Nanobody contacts on an acidic face of a colicin immunity protein

An acidic surface broken up by nonpolar patches poses a chemical problem: a binder must cover the greasy parts without stripping water from carboxylates it cannot pair with. The target here, a colicin/pyocin immunity protein from Gammaproteobacteria, presented such a surface across its helices and loops. The binder was a 124-residue nanobody, and both chains are numbered sequentially, without an antibody numbering scheme. All structures and binding outcomes were computed, and none was checked by experiment.

Target sequence: MNIQDEFKFLVSELLAVPDEVRETEILERLDYLSPDPEYTDYIYHSDEFVNEDGNFDLERYTIKVFSYKPTEFGGR

Starting nanobody: QVQLVESGGSLVQPGGSLRLSCAASGRTSGIDVMGWFRQAPGKEREFVAAIYWNRKLKNYADSAKGRFTLSRDNTKNTVYLQMNSLKPDDTAVYYCAAKYVYRRGGRRTSEMYWGQGTQVTVSS

This is the structural model for those sequences.
């Protein structure tokens, strides 16, 4: 399973309301995999990747996360 | 802390419909997600559907997609699960859950609370 496939799988599991222990495990792994340090904001605090029917657009979200570029100052 | 009360479970024929309700009371401030799980005899409890509070985001298990619809009434802290095209395999106790997600000391944690369950039986 490549990095992006693992990322998508774990986000899907995160969206299925895991218990606290499993949620912690998922988030620790996602923190390691994600190039975007704020990847959780799109899940918990934004409707940017939520379609009109309420479904999460996992593909578009993953593309966004893995296209992350640090700011010119932060990227150095 | 939070109290969750499910209702609407019943005996129904295959192909029938039911609407489940889950009302939250007590500590309702700060709920991040409410959802439905189910547990059939001899099986592990499994995720059915969830709605993220004060958001558009909804998630359905594959077994529910196209047949089950979540909705909510924020003024009553209540979620509904409309179940259509019911099959014998949908027979289970359906549980409502509420989850709170926190940041504490830079670490994300959560608390999860459960209702008592409501029996859904799909049988001819």
């Amino acid at each position: 399973m490549n990095i992006q496939d693992e990322f998508k799988f774990l986000v899907s599991e995160l969206l299925a309301v895991p218990d606290e222990v499993r949620e912690t495990e998922i988030l620790e792994r996602l923190d390691y995999l994600s190039p975007d340090p704020e990847y959780t904001d799109y899940i918990y605090h934004s409707d940017e990747f939520v379609n009109e029917d309420g479904n999460f657009d996992l593909e578009r979200y993953t593309i966004k996360v893995f296209s992350y570029k640090p700011t010119e100052f932060g990227g150095r | 802390q939070v109290q969750l009360v499910e209702s609407g479970g019943s005996l129904v024929q295959p192909g029938g419909s039911l609407r489940l309700s889950c009302a939250a009371s007590g500590r309702t401030s700060g709920i991040d997600v409410m959802g439905w799980f189910r547990q059939a005899p001899g099986k592990e409890r499994e995720f059915v559907a969830a709605i993220y509070w004060n958001r558009k985001l909804k998630n359905y298990a594959d077994s529910a997609k196209g047949r089950f619809t979540l909705s909510r009434d924020n003024t009553k802290n209540t979620v509904y699960l409309q179940m259509n095209s019911l099959k014998p395999d949908d027979t289970a106790v359906y549980y409502c859950a509420a989850k709170y997600v926190y940041r504490r000391g830079g670490r994300r944690t959560s608390e999860m609370y459960w209702g008592q369950g409501t029996q859904v039986t799909v049988s001819s």

The starting design served as the first running best. In it, the binder's Tyr52→Lys/Ser110→Tyr altered a CDR2 ring that lay against target Leu15 and hydrogen-bonded to its backbone, and a CDR3 hydroxyl bonded to target Glu23. Predicted binding was weaker. The model could not place this variant reliably, so neither change could be singled out.

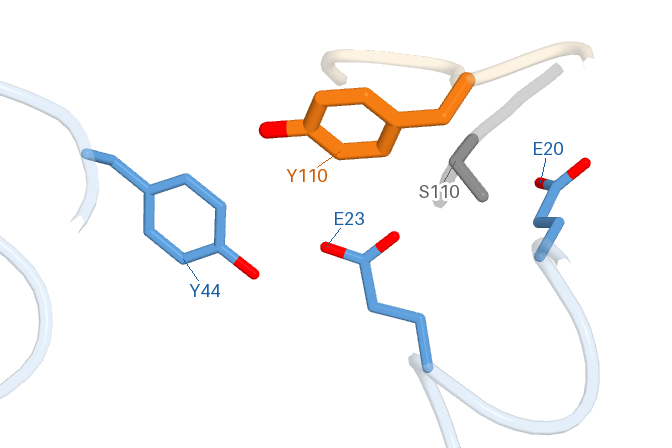
Ser110→Tyr near target Glu20, Glu23 and Tyr44, with the old side chain gray, the new one orange and target residues blue. These views use one predicted model apiece and draw its polar contacts as dashes; a bond that most other predictions lack is treated as absent in the text.

Arg55→Thr, in CDR2, replaced an arginine that formed a salt bridge with target Asp47 and hydrogen bonds to the backbone of Ile43, Tyr44 and Ser46. The modelled interaction got much stronger, and this became the running best. Thr55 nestled against target Tyr44, His45 and Ser46. Binder Val33 shifted from target Val17 to Tyr44, binder Tyr52 reached Ile43, and the backbone of binder Lys56 bonded to Asp47. The compact side chain probably let the loop seat more closely, outweighing the lost salt bridge.

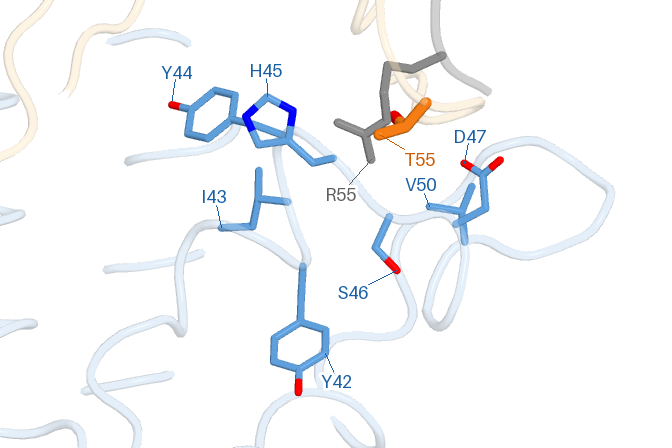
Arg55→Thr beside the target stretch from Tyr42 to Asp47, and Val50.

Lys56→Asp/Lys99→His removed the CDR2 lysine beside target Asp47 and the CDR3 lysine that touched Val17 and paired with Glu23. The result was a large predicted loss, with no dependable binding geometry. Giving up positive charge while setting a carboxylate near Asp47 plausibly worked against this acidic surface.

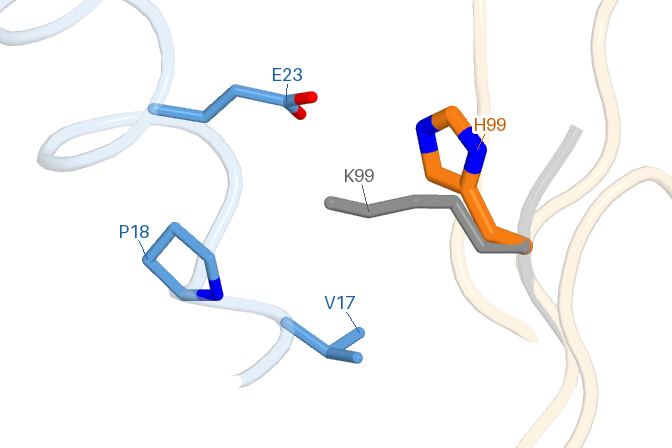
Lys99→His, laid onto the earlier design's pose, with target Val17, Pro18 and Glu23.

Lys56→Arg/Glu111→Ser changed the same lysine at target Asp47, along with a CDR3 glutamate that only grazed target Glu20. The pair was expected to enhance affinity and was carried forward. Arg56 kept the backbone bond to Asp47, added a salt bridge with it, leaned on target Val50 and bonded to the backbone of Val50 and Asn51. Ser111 stayed marginal. The guanidinium's multiple donors offered the more visible explanation, though removing an acid near Glu20 may also have helped.

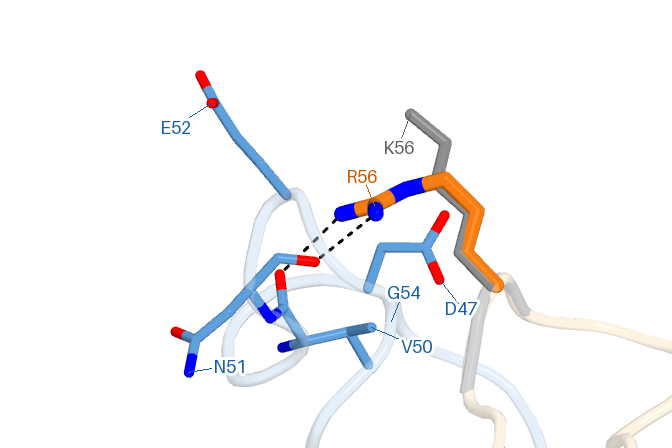
Lys56→Arg with target Asp47, Val50, Asn51, Glu52 and Gly54.

Lys99→Gly deleted the side chain that lay across target Val17 and Glu23 and formed a salt bridge with the latter. Predicted binding was far weaker. Gly99 made no lasting contact, and binder Val33 slipped from target Tyr44 back to Val17. The lysine seemed to be an anchor, although glycine may also have loosened CDR3.

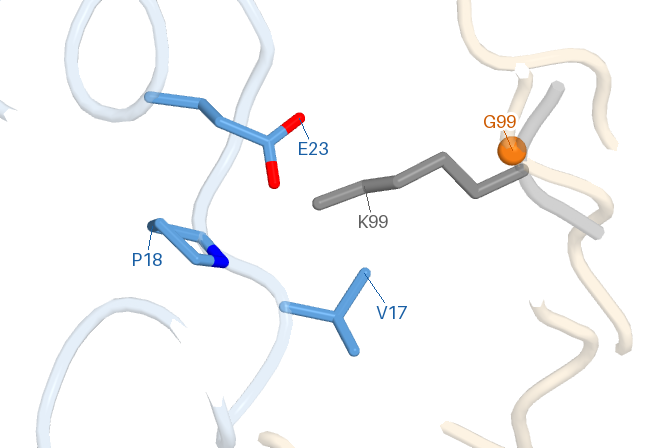
Lys99→Gly with target Val17, Pro18 and Glu23.

Lys58→Met altered a CDR2 residue whose backbone was hydrogen-bonded to that of target Gly54. Predicted affinity was essentially unchanged, and the running best stayed. Met58 made the same bond, as might be expected of a contact that did not involve the side chain.

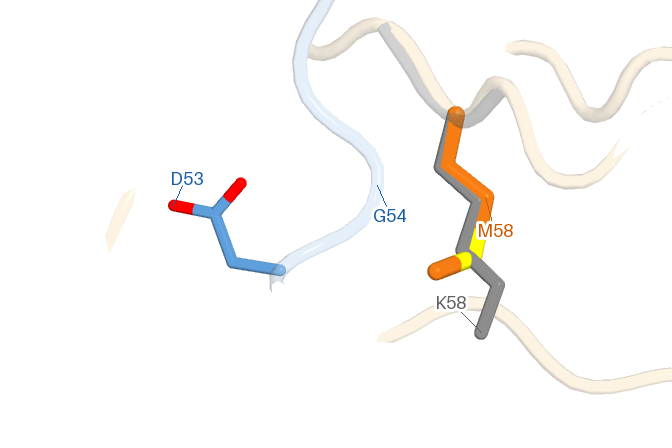
Lys58→Met beside target Asp53 and Gly54.

Arg56→Val/Asn59→Val/Arg108→Ser took away the binder's polar network around target Asp47, a CDR2 amide bonded to the backbone of Leu15, and a CDR3 arginine that engaged Thr40 and Asp41. The modelled interaction stayed about level, and the changes were not kept. Val56 still touched Asp47 and Val50, Val59 merely brushed Leu15 and Ala16, and Ser108 met target Leu27 and hydrogen-bonded to Asp31. New contacts at 108 may have offset losses in CDR2.

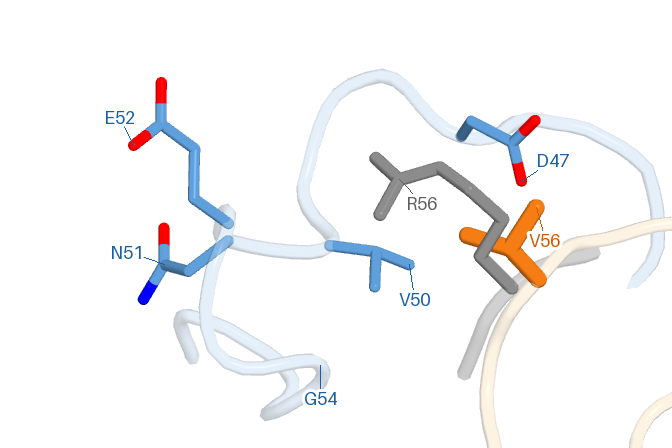
Arg56→Val with target Asp47, Val50, Asn51, Glu52 and Gly54.

Thr55→Leu/Arg108→Leu replaced the threonine against target Tyr44, His45 and Ser46, and the arginine at Thr40 and Asp41. A large predicted loss followed. Leu55 extended to Asp47 and Leu108 lay against target Leu27, Thr40 and Tyr44, but binder Val33 lost Tyr44 and binder Tyr52 lost Ile43. Both contacts had arrived with Thr55, which suggested that a longer side chain there unseated the loop.

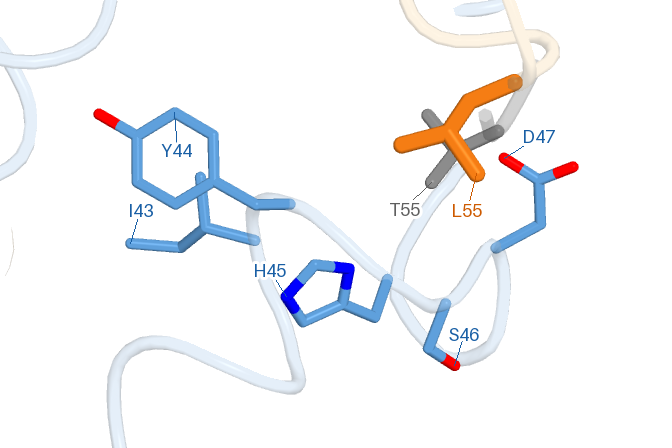
Thr55→Leu beside target Ile43, Tyr44, His45, Ser46 and Asp47.

Val33→Glu/Leu57→Phe/Arg108→Tyr changed the CDR1 valine on target Tyr44, the CDR2 leucine on target Phe56, and the arginine at Thr40 and Asp41. Together they were expected to reduce affinity sharply. No trustworthy pose emerged, so an acid at a nonpolar contact and crowding by the new rings were both possible causes.

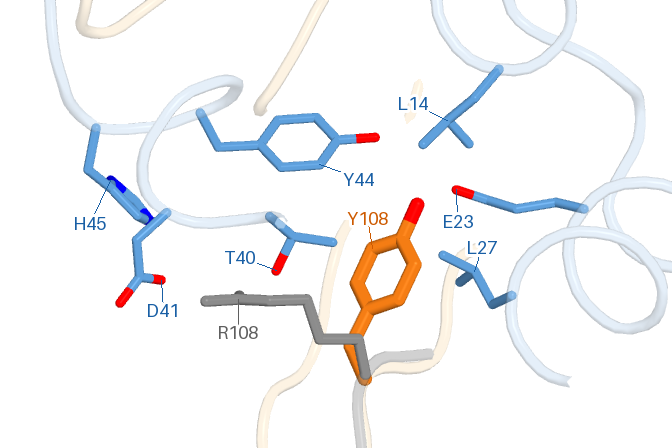
Arg108→Tyr, laid onto the earlier design's pose, with target residues including Leu27, Thr40, Asp41 and Tyr44.

Arg56→Leu, made alone, tested the binder arginine that engaged target Asp47, Val50 and Asn51. The modelled interaction got weaker. Leu56 kept the backbone bond and its contact with Asp47, but lost the salt bridge and the reach to Val50 and Asn51. Those interactions evidently contributed, although the earlier valine design showed that the arginine could be spared in other company.

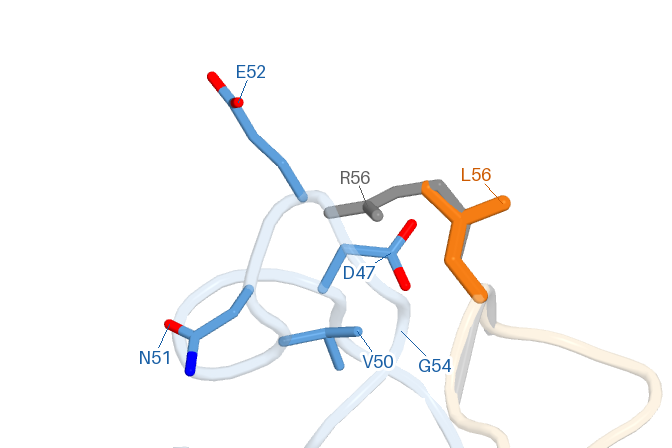
Arg56→Leu with target Asp47, Val50, Asn51, Glu52 and Gly54.

Trp53→Met/Arg108→Leu/Met112→Leu involved a CDR2 tryptophan with no persistent target contact, the arginine at Thr40 and Asp41, and a CDR3 methionine that touched target Val17 and made a backbone bond to Glu20. This gave a predicted gain and a new running best. Met53 stayed off the target, Leu108 covered Leu27 and Thr40, and Leu112 rested on Glu20 while keeping the backbone bond. Binder Lys99 left Val17 and gained a hydrogen bond to Tyr44. Nonpolar cover for Leu27 may have helped, but no change was isolated. Leu108's presence here pointed further to Leu55 as the earlier liability.

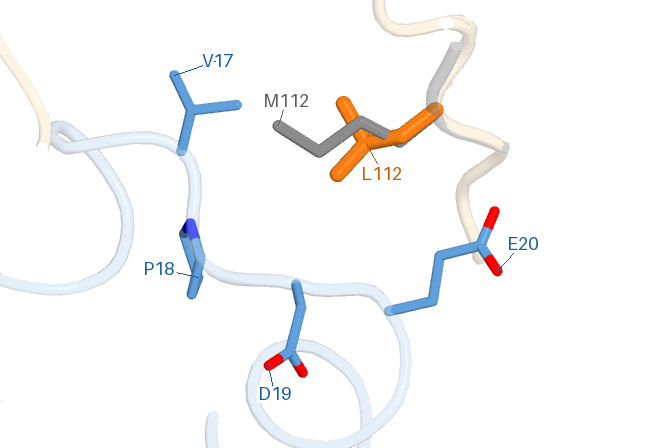
Met112→Leu with target Val17, Pro18, Asp19 and Glu20.

Arg56→Leu/Ser111→Tyr/Leu112→Lys changed the arginine at target Asp47, the serine at the fringe of Glu20 and the leucine resting on Glu20. Predicted binding was weaker. Lys112 formed a salt bridge with Glu20, touched Val17 and bonded to the backbone of Pro18, while Tyr111 remained peripheral. Leu56 again lacked the arginine's network, and the new ion pair apparently did not make up for it.

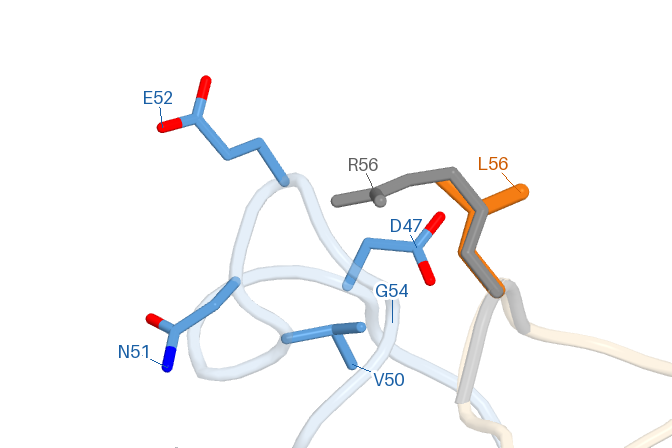
Arg56→Leu shown against target Asp47, Val50, Asn51, Glu52 and Gly54.

Val33→Phe/Leu57→Phe enlarged the binder residues that touched target Tyr44 and Phe56, respectively. The modelled interaction weakened greatly. Phe33 met Val17 instead of Tyr44, and Phe57 spread over target Leu15, Val50, Asn55 and Phe56. Meanwhile binder Lys58 lost its backbone bond to Gly54, and binder Asn59 no longer nestled against Leu15. The rings probably gained their contacts by pushing neighbours out of place.

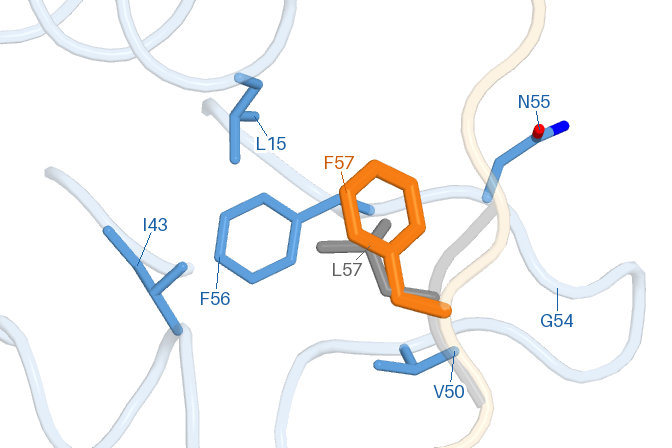
Leu57→Phe among target Leu15, Ile43, Val50, Gly54, Asn55 and Phe56.

Arg56→Leu/Asn59→Ser/Leu108→Ile altered the arginine at target Asp47, the asparagine bonded to and resting on Leu15, and the leucine over Leu27 and Thr40. The combination brought a large predicted loss. Leu56 lost the salt bridge, Ser59 kept the hydrogen bond but not the snug contact, and Ile108 touched the same residues as leucine had. The drop exceeded that seen earlier for Arg56→Leu alone, so the other changes may have added to it.

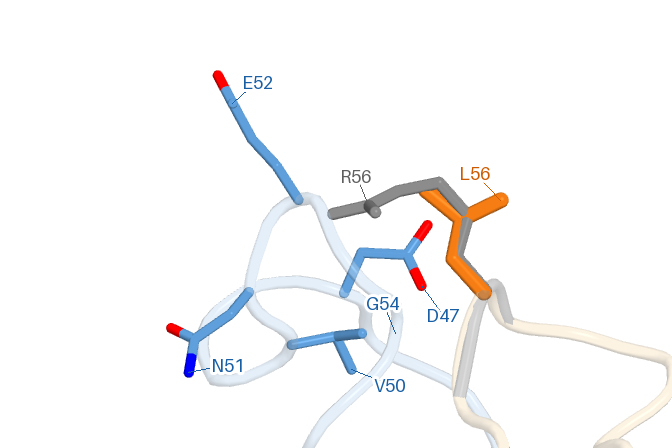
Arg56→Leu near target Asp47, Val50, Asn51, Glu52 and Gly54.

Val33→Ala/Ser110→Leu trimmed the valine on target Tyr44 and replaced the serine bonded to Glu23. Predicted binding was much weaker. Ala33 fell out of contact, binder Tyr52 lost target Ile43, and Leu110 lay against Glu23 and Leu27 without the hydrogen bond. A gap beside Tyr44 and a carboxylate covered by hydrocarbon could each have been costly.

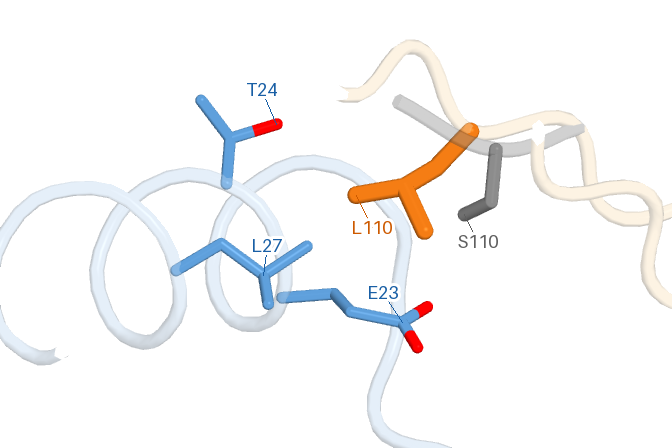
Ser110→Leu with target Glu23, Thr24 and Leu27.

Lys99→Ser shortened the binder residue that now linked target Glu23 and Tyr44. It was expected to reduce affinity. Ser99 hydrogen-bonded to Glu23, but the salt bridge and the bond to Tyr44 were gone, and binder Leu108 lost Thr40. Taken with the glycine result, this suggested that a hydroxyl could only partly stand in for a long, charged side chain.

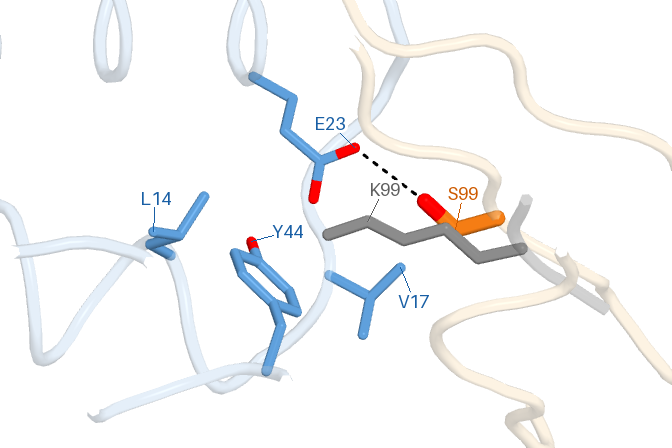
Lys99→Ser with target Leu14, Val17, Glu23 and Tyr44.

Lys58→Ile revisited the binder's backbone pairing with target Gly54. There was no appreciable predicted gain or loss, and the change was not kept. Ile58 preserved the bond as methionine had, again implying that the side chain mattered little.

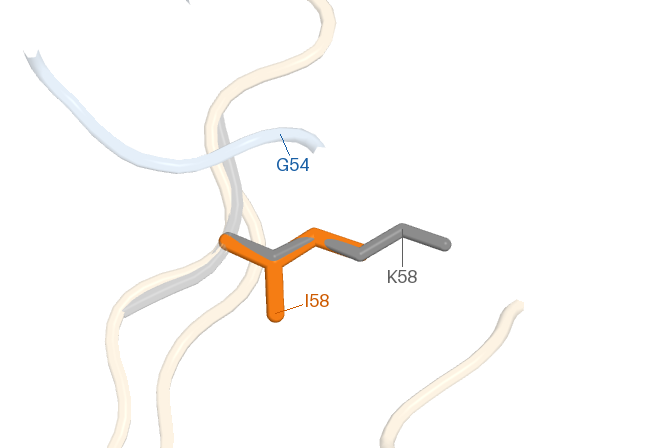
Lys58→Ile beside target Gly54.

The best design overall carried Trp53→Met/Arg55→Thr/Lys56→Arg/Arg108→Leu/Glu111→Ser/Met112→Leu. Its interface was modelled with confidence, and its predicted binding was far stronger than that of the starting nanobody.

Final nanobody: QVQLVESGGSLVQPGGSLRLSCAASGRTSGIDVMGWFRQAPGKEREFVAAIYMNTRLKNYADSAKGRFTLSRDNTKNTVYLQMNSLKPDDTAVYYCAAKYVYRRGGRLTSSLYWGQGTQVTVSS

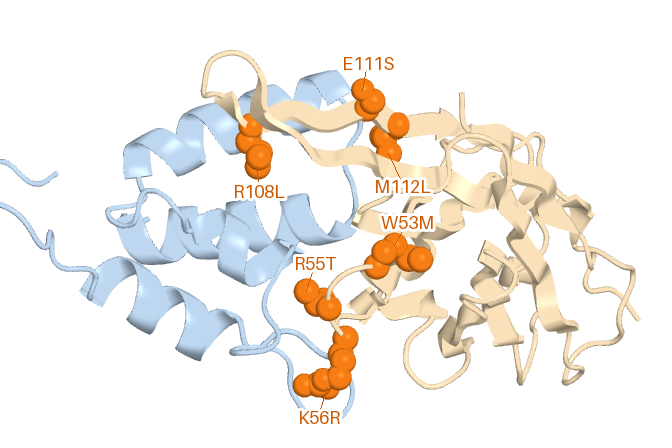
The whole final complex, with the target pale blue, the binder pale orange and side chains that differ from the start as orange spheres.

Overall, the predictions favored a close fit around target Tyr44 combined with well-placed positive charges. The clearest support from single changes was for a compact threonine at binder position 55, a lysine at 99 paired with target Glu23, and an arginine at 56 reaching Asp47 and the neighbouring backbone. Evidence from combined changes was less direct, but favored keeping mid-sized aliphatic residues at binder positions 33 and 57, Tyr52 and Asn59 against target Leu15, and a small hydrogen-bond donor at 110. Leucines at 108 and 112 suited the surface at target Leu27 and Glu20, while binder position 58 appeared to need only its backbone.

The predictions disfavored long side chains at 55, short ones at 99 and leucine at 56, as well as designs that put acids at 33 or 56 or aromatic rings at 33 and 57. An extra salt bridge or a broader contact did not ensure a predicted gain when the fit around it suffered.